# Antibody Fv substitutions against an RT0821/Lpp0805 family surface protein

The target is an RT0821/Lpp0805 family surface protein from Xanthomonadales.

Target sequence: MGNHVYKKHAKSEYEKDAAQRALNQGASGQKITWSDPRTNEAGYFVALNTKRMSDGRVCRDFRRGLSVGGESVDETTGTACKKSNGQWDVG

Starting Fv, numbered sequentially along each chain: VH: QITLKESGPTLVKPTQTLTLTCTFSGFSKSSTKYGISWIRQPPGKALEWLALIDYESISFNNPSLKSRLTVTKDTSKNQVVLTMTNMDPVDTATYYCARETFLGALEYWGQGTLVTVSS VL: DIQMTQSPSSLSTSVGDRVTITCRASQGITFQLAWYQQKPGKAPKLLIYEASILQSGVASRFSGSGSGTDFTFTISSLQPEDVATYFCQQHFKEPYTFGQGTKLEIK

This is the structural model for those sequences.
């Protein structure tokens, strides 16, 4: 088992993939779920409003949730902006 | 004890608007992060997921019906309301509301209400 | 939308037999699959989610397995009260979709 000193920096590759799919292709409010069998983590990502910032960046609000062992442990909102390489910086 | 119950008309005429209410109770305060989904089942046929509205009022309607569906909630009454416009005989089905986990599984269901659409 | 195809559409077998039902998704859904039991005139009941996790209060003779596109639901020893229609559901991406069901009968 891994002792993640509380994942303030680590993200599941499955969550990263769900986030990019939701931000690139998801309709507003459309939930995309993921699960990671190696870590017993699962969650969802929902992309919301798209907006253009004054500096020209395209950004999108989102909500994400995380569960561990079937128990919800976190749900947060945020704003992701698209980087020059086409990927979204979820923060 | 978690319960959900659908209420509304059981007979509507073609072109009319259907309004169904889901009243739920027994959710613990530690389980406030939930969604209420609507699902229908035509007699003898497969289930069709219609829509979700969650605890923060984020919602999604099945795109196959999205222009016909509206889902709203009244948190103070523990109610979610489904409105479906322009009903047609093919919409005859048992309509269920269910509590959806944040992962999308439908863990608790109401008993369902049969809605018949005919002249 | 993700299409879910179940097999067989009906099955008749004896008490004590092992029952196997399969479900296939039209695209990969990782492990995000649920199984439901529906008895005549009743609402569906969730049995399994995440392909293999048993819902609280569900008998241990029910199990599920699979990932990607191919999933299996098993009743290890059929009991009389298991007569029902069984459905799979992907919970990978909205709109969620269901298989057409498998009607299970005894005899």
């Amino acid at each position: 088992m891994g002792n993640h000193v509380y994942k303030k920096h680590a993200k599941s590759e499955y969550e990263k993939d769900a986030a990019q799919r939701a931000l690139n292709q998801g309709a507003s409010g459309q939930k995309i779920t993921w699960s990671d069998p190696r870590t017993n983590e699962a969650g969802y990502f929902v992309a919301l409003n798209t907006k253009r910032m004054s500096d020209g960046r395209v950004c999108r609000d989102f909500r994400r949730g995380l569960s561990v062992g079937g128990e919800s442990v976190d749900e947060t909102t945020g704003t992701a902006c698209k980087k020059s390489n086409g990927q979204w910086d979820v923060g | 004890q978690i319960t959900l119950k659908e209420s509304g008309p059981t007979l509507v005429k073609p072109t009319q608007t259907l309004t169904l209410t889901c009243t739920f109770s027994g959710f613990s305060k530690s389980s406030t992060k939930y969604g209420i989904s609507w699902i229908r089942q035509p007699p003898g046929k497969a289930l069709e997921w219609l829509a979700l509205i969650d605890y923060e009022s984020i919602s999604f309607n099945n795109p196959s019906l999205k222009s016909r569906l509206t889902v709203t909630k009244d948190t103070s009454k523990n109610q979610v309301v489904l409105t479906m416009t322009n009903m047609d005989p093919v919409d005859t089905a048992t309509y269920y509301c269910a509590r959806e986990t944040f992962l999308g599984a439908l863990e608790y269901w109401g008993q369902g209400t049969l809605v018949t659409v005919s002249s | 939308d993700i299409q879910m195809t179940q097999s067989p559409s009906s099955l008749s077998t004896s008490v004590g037999d092992r029952v196997t039902i399969t479900c296939r998704a039209s695209q990969g859904i990782t492990f995000q699959l649920a199984w439901y039991q529906q008895k005549p005139g009743k609402a569906p009941k969730l049995l399994i989610y995440e392909a293999s996790i048993l819902q609280s209060g569900v008998a241990s003779r029910f199990s599920g397995s699979g990932s990607g596109t191919d999933f299996t639901f098993t009743i290890s020893s059929l009991q009389p009260e298991d007569v029902a229609t069984y459905f799979c559901q992907q919970h990978f991406k909205e709109p969620y979709t269901f298989g057409q069901g498998t009607k299970l009968e005894i005899k």

Every structure and outcome here comes from a computer prediction of the interface, with nothing measured in the lab.

## CDR-H2 and the VL loops

The first candidate makes VH F60L in the starting Fv, which serves as the template until a better design replaces it. VH Phe60, in CDR-H2, rests against the target's Gly29 and Gln30. The substitution is predicted to be damaging, and the template is unchanged. The leucine variant cannot be placed reliably on the target, so its contacts are unknown. A flat ring may cover the exposed backbone around a glycine better than a branched side chain does.

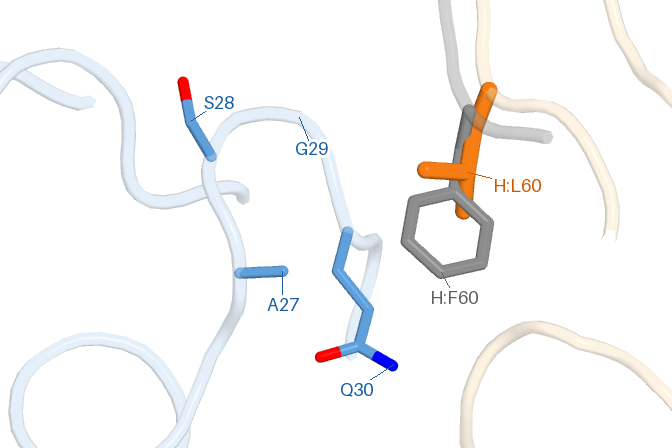
VH F60L beside target Gly29 and Gln30, with the old side chain gray, the new one orange and the target's residues blue. The close-ups each come from a single predicted structure, whose polar contacts are dashed; the text follows the consensus of the predictions, so the two can differ.

VL T30N changes a CDR-L1 threonine that has no consistent contact with the target. This is predicted to be advantageous, and the candidate becomes the template. VL Asn30 lies against Tyr14 in a target helix, while VL Gln32 gains a hydrogen bond to the backbone of target Ser35 and VL Glu50 closes against that serine. VH Phe102 loses contact with target Ser72. The amide probably reaches a tyrosine that the shorter threonine misses.

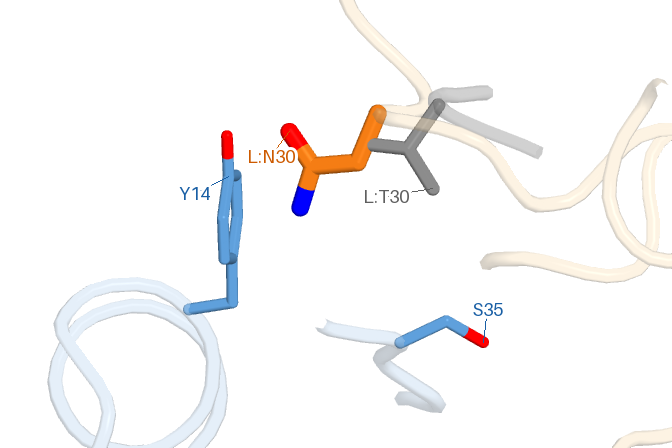
VL T30N with target Tyr14 and Ser35.

In CDR-L3, VL Y96N replaces a tyrosine that only grazes target Lys31 and Thr33. The predicted effect is damaging, so the tyrosine stays. Asparagine makes no lasting target contact, and VH Phe60 parts from target Gln30. The ring may matter mainly as a support for neighbouring loops where VH and VL meet.

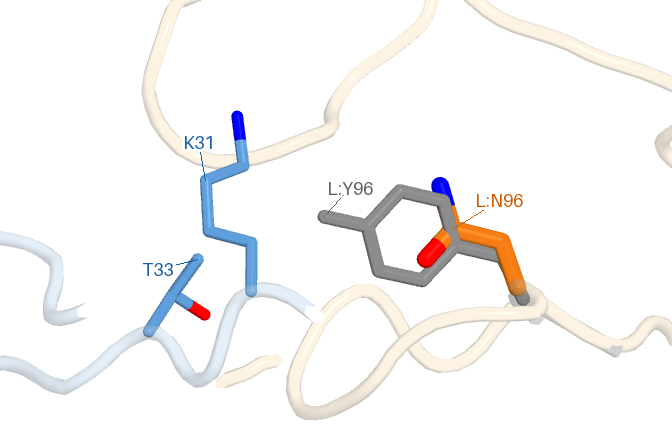
VL Y96N near target Lys31 and Thr33.

VH E56K reverses the charge of a CDR-H2 glutamate in marginal contact with target Arg63. It is predicted to be damaging and is not kept. The lysine settles against that arginine, while VL Glu50 loses its packing with target Ser35. Bringing two positive charges together likely costs more than the added contact returns.

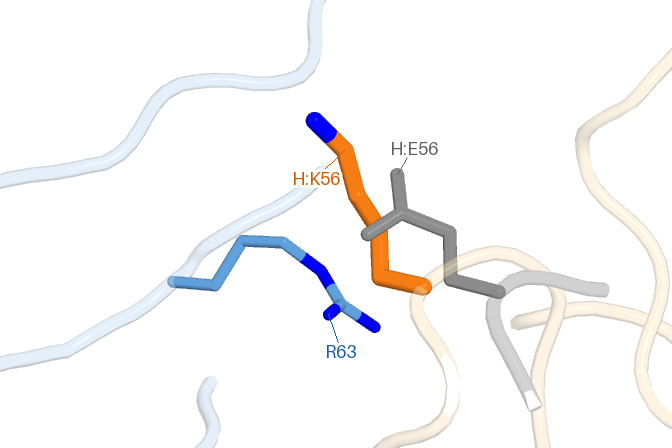
VH E56K next to target Arg63.

## Along the target from Gly29 to Ser35

VL E94M alters a CDR-L3 glutamate whose main chain hydrogen-bonds to target Gln30 and to the backbone of target Lys31. Its side chain also bonds to that backbone and lies against the lysine. Methionine is predicted to be severely damaging, and the template stands. No dependable complex emerges. A plausible cause is that methionine, though similar in length, lacks the polar tip needed for the side-chain hydrogen bond.

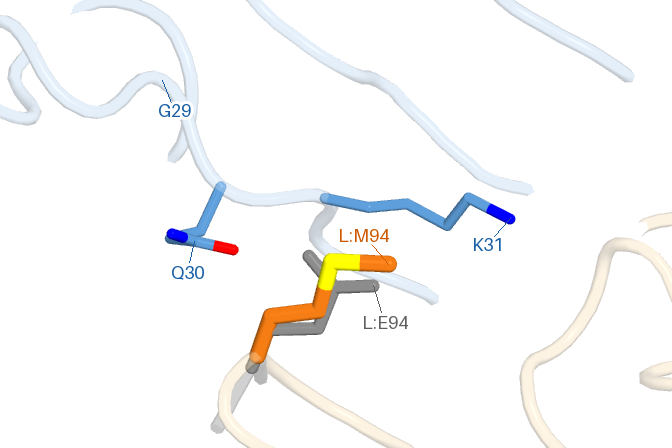
VL E94M with target Gly29, Gln30 and Lys31.

VL Q32Y replaces a CDR-L1 glutamine that sits against target Thr33 and Trp34 and hydrogen-bonds to target Thr33 and Ser35, including the serine's backbone. The candidate is set aside, as the change is predicted to be strongly damaging. Its position on the target is uncertain. A long, rigid phenol probably cannot reproduce the amide's bonds along this strand.

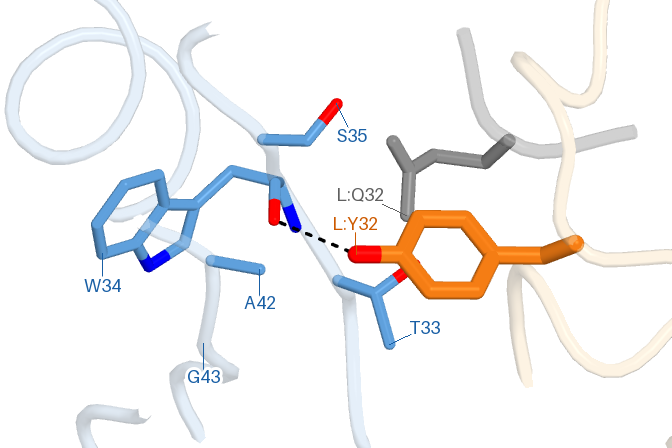
VL Q32Y facing target Thr33, Trp34, Ser35 and Ala42.

VL Q32F puts phenylalanine in place of the same glutamine, with its bonds to target Thr33 and Ser35. This is predicted to be damaging, though less so than tyrosine, and glutamine remains. The ring covers target Thr33, Trp34, Ser35 and Ala42 without any hydrogen bond. VH Tyr55 and VH Phe102 gain contacts, but VH Leu103 leaves target Ala42 and VL Asn30 leaves target Tyr14. Broader packing apparently does not repay the lost polar bonds.

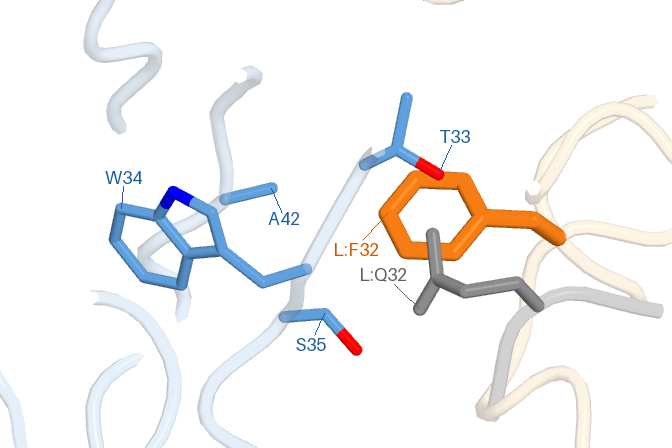
VL Q32F with target Thr33, Trp34, Ser35 and Ala42.

VH F60H exchanges the phenyl ring lying over target Gly29 and Gln30 for an imidazole. The prediction is that this is severely damaging, and phenylalanine is retained. There is no trustworthy arrangement from which to read new contacts. Together with the leucine result, this suggests that the site prefers a side chain both flat and hydrophobic, since the smaller, more polar ring does not suffice.

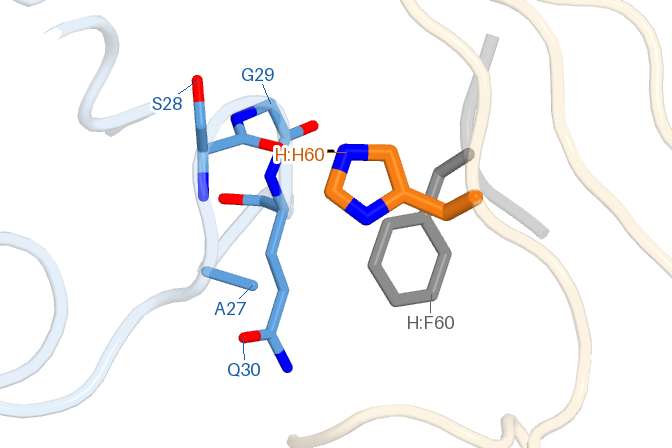
VH F60H beside target Ala27, Ser28, Gly29 and Gln30.

VL E94D removes one methylene from the glutamate bonded to target Gln30 and Lys31, preserving its charge. Aspartate is predicted to be damaging and is not carried forward. It still bonds to both target residues, but loses the backbone-to-backbone bond and the packing with Lys31. VH Phe60 also trades target Gln30 for Val46. The shorter side chain may have to pull CDR-L3 out of alignment to reach its partner.

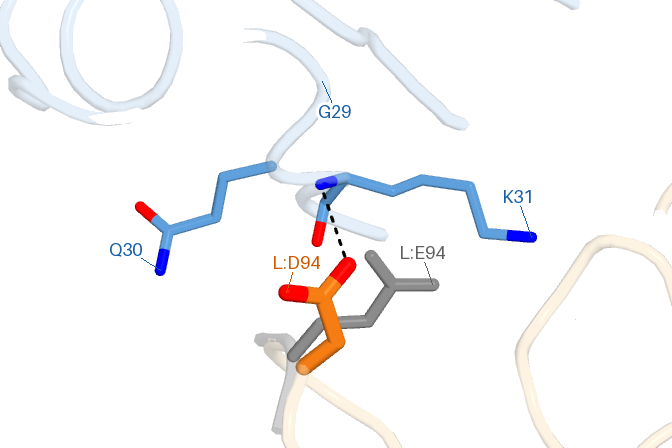
VL E94D near target Gly29, Gln30 and Lys31.

## CDR-H3 and the surrounding loops

VH L103F changes the CDR-H3 leucine that nestles against target Ala42 and Gly43. With a damaging effect predicted, the template keeps leucine. Phenylalanine holds the alanine contact but loses the glycine, and VL Gln32 shifts a hydrogen bond from the backbone of target Ser35 to that of Thr33. Although VH Phe102 picks up target Ser72 and Glu75, the added bulk seems to fit poorly over these two small residues.

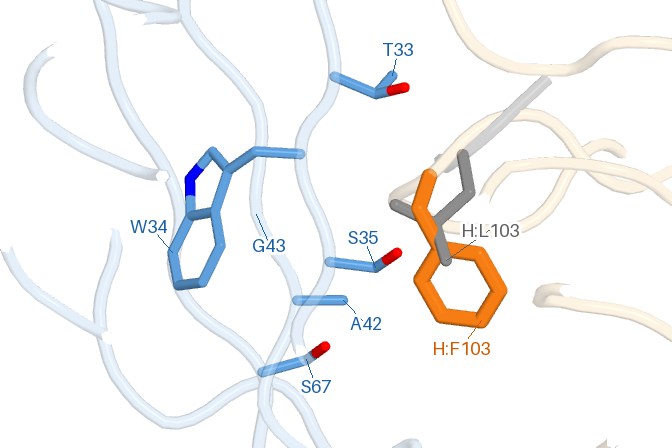
VH L103F among target Thr33, Ser35, Ala42 and Gly43.

VH L103K swaps that leucine, on target Ala42 and Gly43, for lysine. This substitution is predicted to be highly damaging and is dropped. The Fv has no reliable placement. The likely problem is burying a charge against a methyl group and bare backbone, with the target's positive Lys31 nearby.

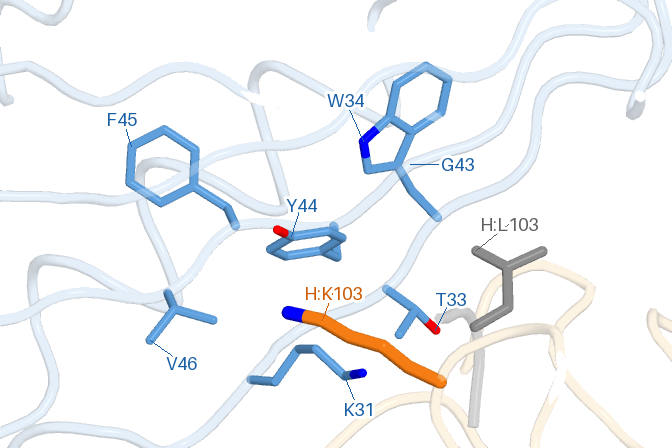
VH L103K laid onto the template's pose, with target Lys31, Thr33, Gly43 and Tyr44.

Back in CDR-L3, VL E94Q turns the glutamate bonded to target Gln30 and Lys31 into its neutral amide. The change is predicted to be advantageous and joins VL T30N in the template. Glutamine preserves both hydrogen bonds and the packing with target Lys31, and now leans on target Gln30 instead of bonding to it. VH Phe60 moves from target Gly29 and Gln30 to Val46, VH Phe102 adds target Gly43, and VH Glu100 loses its salt bridge to target Lys31. Read alongside methionine and aspartate, this implies that length and a polar tip matter here, while negative charge is dispensable.

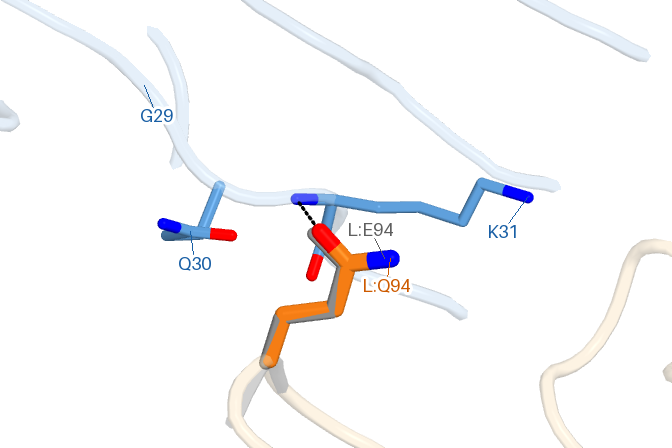
VL E94Q with target Gly29, Gln30 and Lys31.

VL Q32F is now made in this template, where the glutamine still bonds to target Thr33 and Ser35 and touches Trp34. Here it is predicted to be severely damaging, and again it is not adopted. This time the complex cannot be modelled with confidence. Since the two templates differ only by VL E94Q, the newer one may depend more heavily on the hydrogen bonds of VL Gln32.

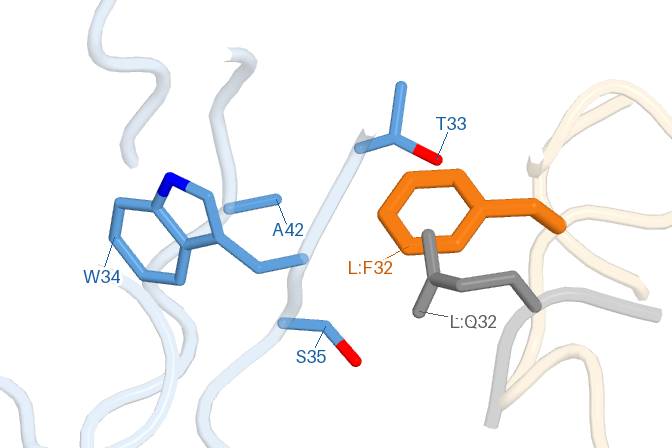
VL Q32F facing target Thr33, Trp34, Ser35 and Ala42.

VH I58E places an acid in CDR-H2, where the template's isoleucine just brushes target Arg63. The result is predicted to be damaging, leaving isoleucine in place. Glutamate only skims target Leu48 and Arg63 and forms no salt bridge. These faint contacts explain little, though shedding water from a carboxylate beside a leucine could be costly.

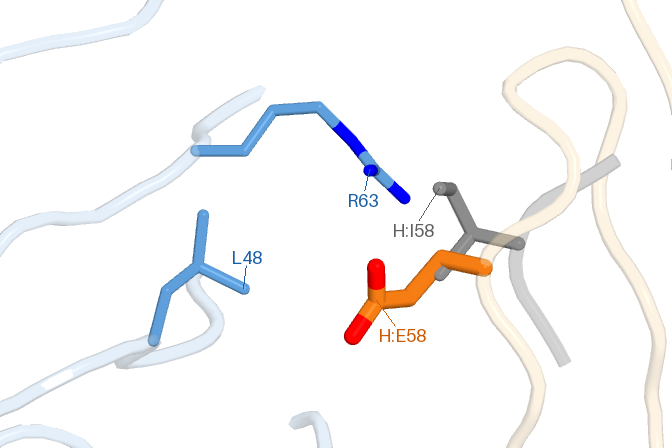
VH I58E near target Leu48 and Arg63.

VH F102V replaces the CDR-H3 phenylalanine that spans target Gly43, Tyr44, Ser67 and Val73 while its backbone bonds to target Lys31. Valine is predicted to be strongly damaging, so the ring stays. The backbone bond and the contacts with target Tyr44 and Val73 survive, but those with Gly43 and Ser67 disappear, as does the hydrogen bond from VL Glu50 to target Ser35. Valine appears too small to bridge these strands.

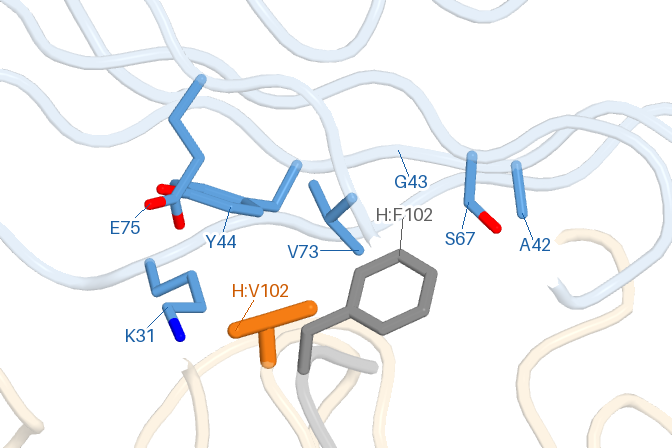
VH F102V among target Lys31, Gly43, Tyr44, Ser67 and Val73.

## CDR-L1 and CDR-L3

VL Q32H offers a polar ring in place of the amide that bonds to target Thr33 and Ser35. It is predicted to be highly damaging, and the template is unchanged. Histidine lies across target Thr33, Trp34 and Ser35 but makes no hydrogen bonds to them. CDR-H2 contacts rearrange, VH Phe102 loses target Val73, and VL Asn30 loses target Tyr14. Polarity alone seems insufficient, as the strand probably needs glutamine's flexibility and its particular spacing of donor and acceptor.

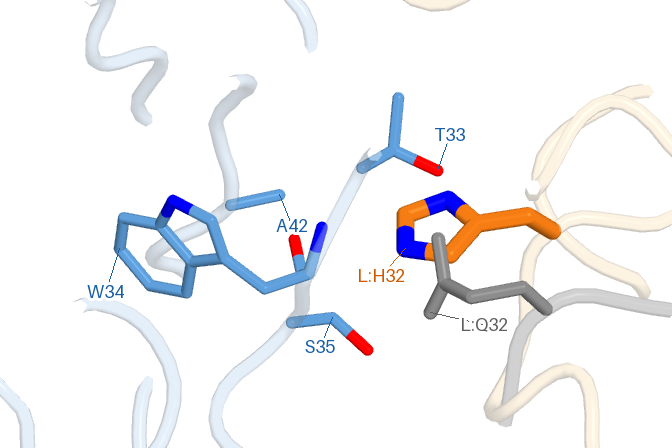
VL Q32H with target Thr33, Trp34, Ser35 and Ala42.

VL N30D converts the asparagine resting on target Tyr14 into an acid of nearly identical shape. A severely damaging effect is predicted, and asparagine is kept. The tyrosine contact persists, and VH Phe102 and VL Phe92 each gain an interaction. However, VL Glu50 lets go of target Ser35, and VL Gln32 loses its bond to that serine's backbone. Charge is the likely cause, perhaps through repulsion from the target's nearby Asp17.

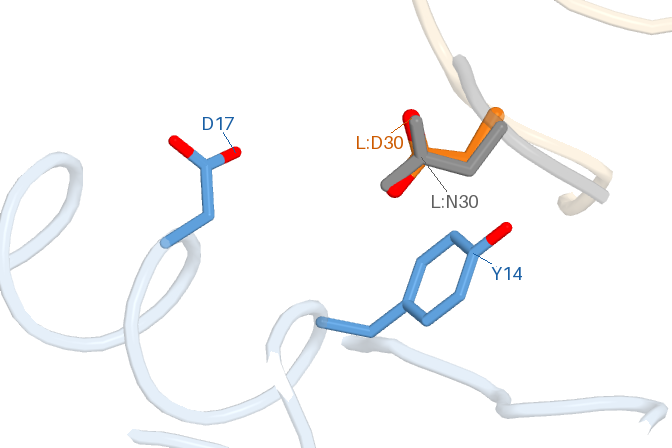
VL N30D beside target Tyr14 and Asp17.

VL K93I changes a CDR-L3 lysine that lies against target Ile32 without forming a salt bridge to the target. Isoleucine is predicted to be advantageous and enters the template. It touches both target Ile32 and Gln30, and VH Phe60 returns from target Val46 to Gly29 and Gln30. Meanwhile VH Lys33 loses its salt bridge to target Glu75, and VH Phe102 loses target Gly43. A branched hydrocarbon probably supplies the packing this site needs without bringing an unpaired charge.

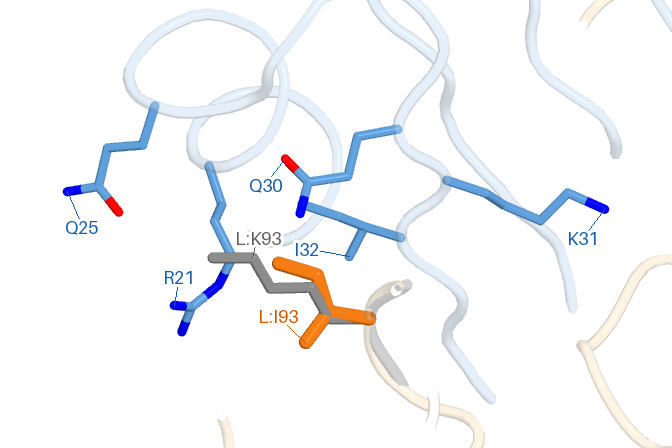
VL K93I with target Arg21, Gln25, Gln30 and Ile32.

## The whole interface

The best design overall carries VL T30N, VL K93I and VL E94Q, with VH unchanged. Together they are predicted to be strongly advantageous over the starting Fv, and the interface is modelled with confidence.

Its sequence: VH: QITLKESGPTLVKPTQTLTLTCTFSGFSKSSTKYGISWIRQPPGKALEWLALIDYESISFNNPSLKSRLTVTKDTSKNQVVLTMTNMDPVDTATYYCARETFLGALEYWGQGTLVTVSS VL: DIQMTQSPSSLSTSVGDRVTITCRASQGINFQLAWYQQKPGKAPKLLIYEASILQSGVASRFSGSGSGTDFTFTISSLQPEDVATYFCQQHFIQPYTFGQGTKLEIK

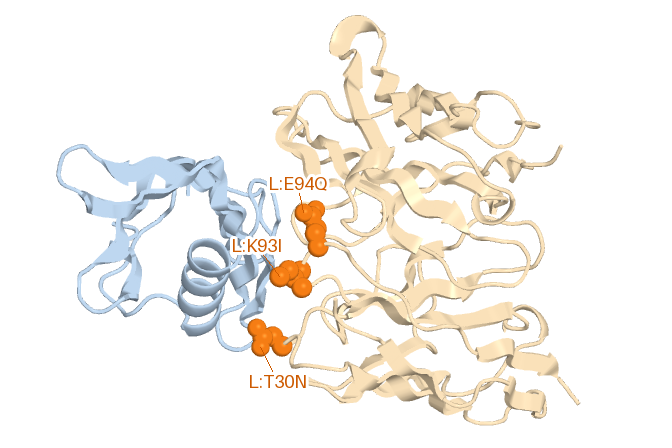
The whole complex, with the target pale blue, the Fv pale orange and the side chains that differ from the start as orange spheres.

The predictions favor a binder that hydrogen-bonds along the target from Gln30 to Ser35. CDR-L3 supplies main-chain bonds through VL His91, VL Phe92 and VL Gln94, while VL Gln32 and VL Glu50 engage target Ser35. Neutral amides are the preferred side chains at VL positions 30, 32 and 94: asparagine against target Tyr14, and glutamine at the other two.

Around these bonds, the predictions favor hydrophobic side chains matched to each surface. That means phenylalanine at VH 60 over target Gly29 and Gln30, phenylalanine at VH 102 across target Tyr44, Ser67 and Val73, and leucine at VH 103 on target Ala42 and Gly43. Isoleucine suits VL 93, beside target Ile32, and VH 58, beside target Leu48. VL Tyr96 is worth keeping despite little direct contact. VH Asp54 pairs with target Arg63 and VH Tyr55 bonds to target Glu75, though no candidate tests either.

The predictions disfavor rings at VL 32, an acid at VL 30 or VH 58, lysine at VH 56 or VH 103, and a shorter or nonpolar side chain at VL 94. They also argue against shrinking VH Phe60 or VH Phe102, and against enlarging VH Leu103 to a ring.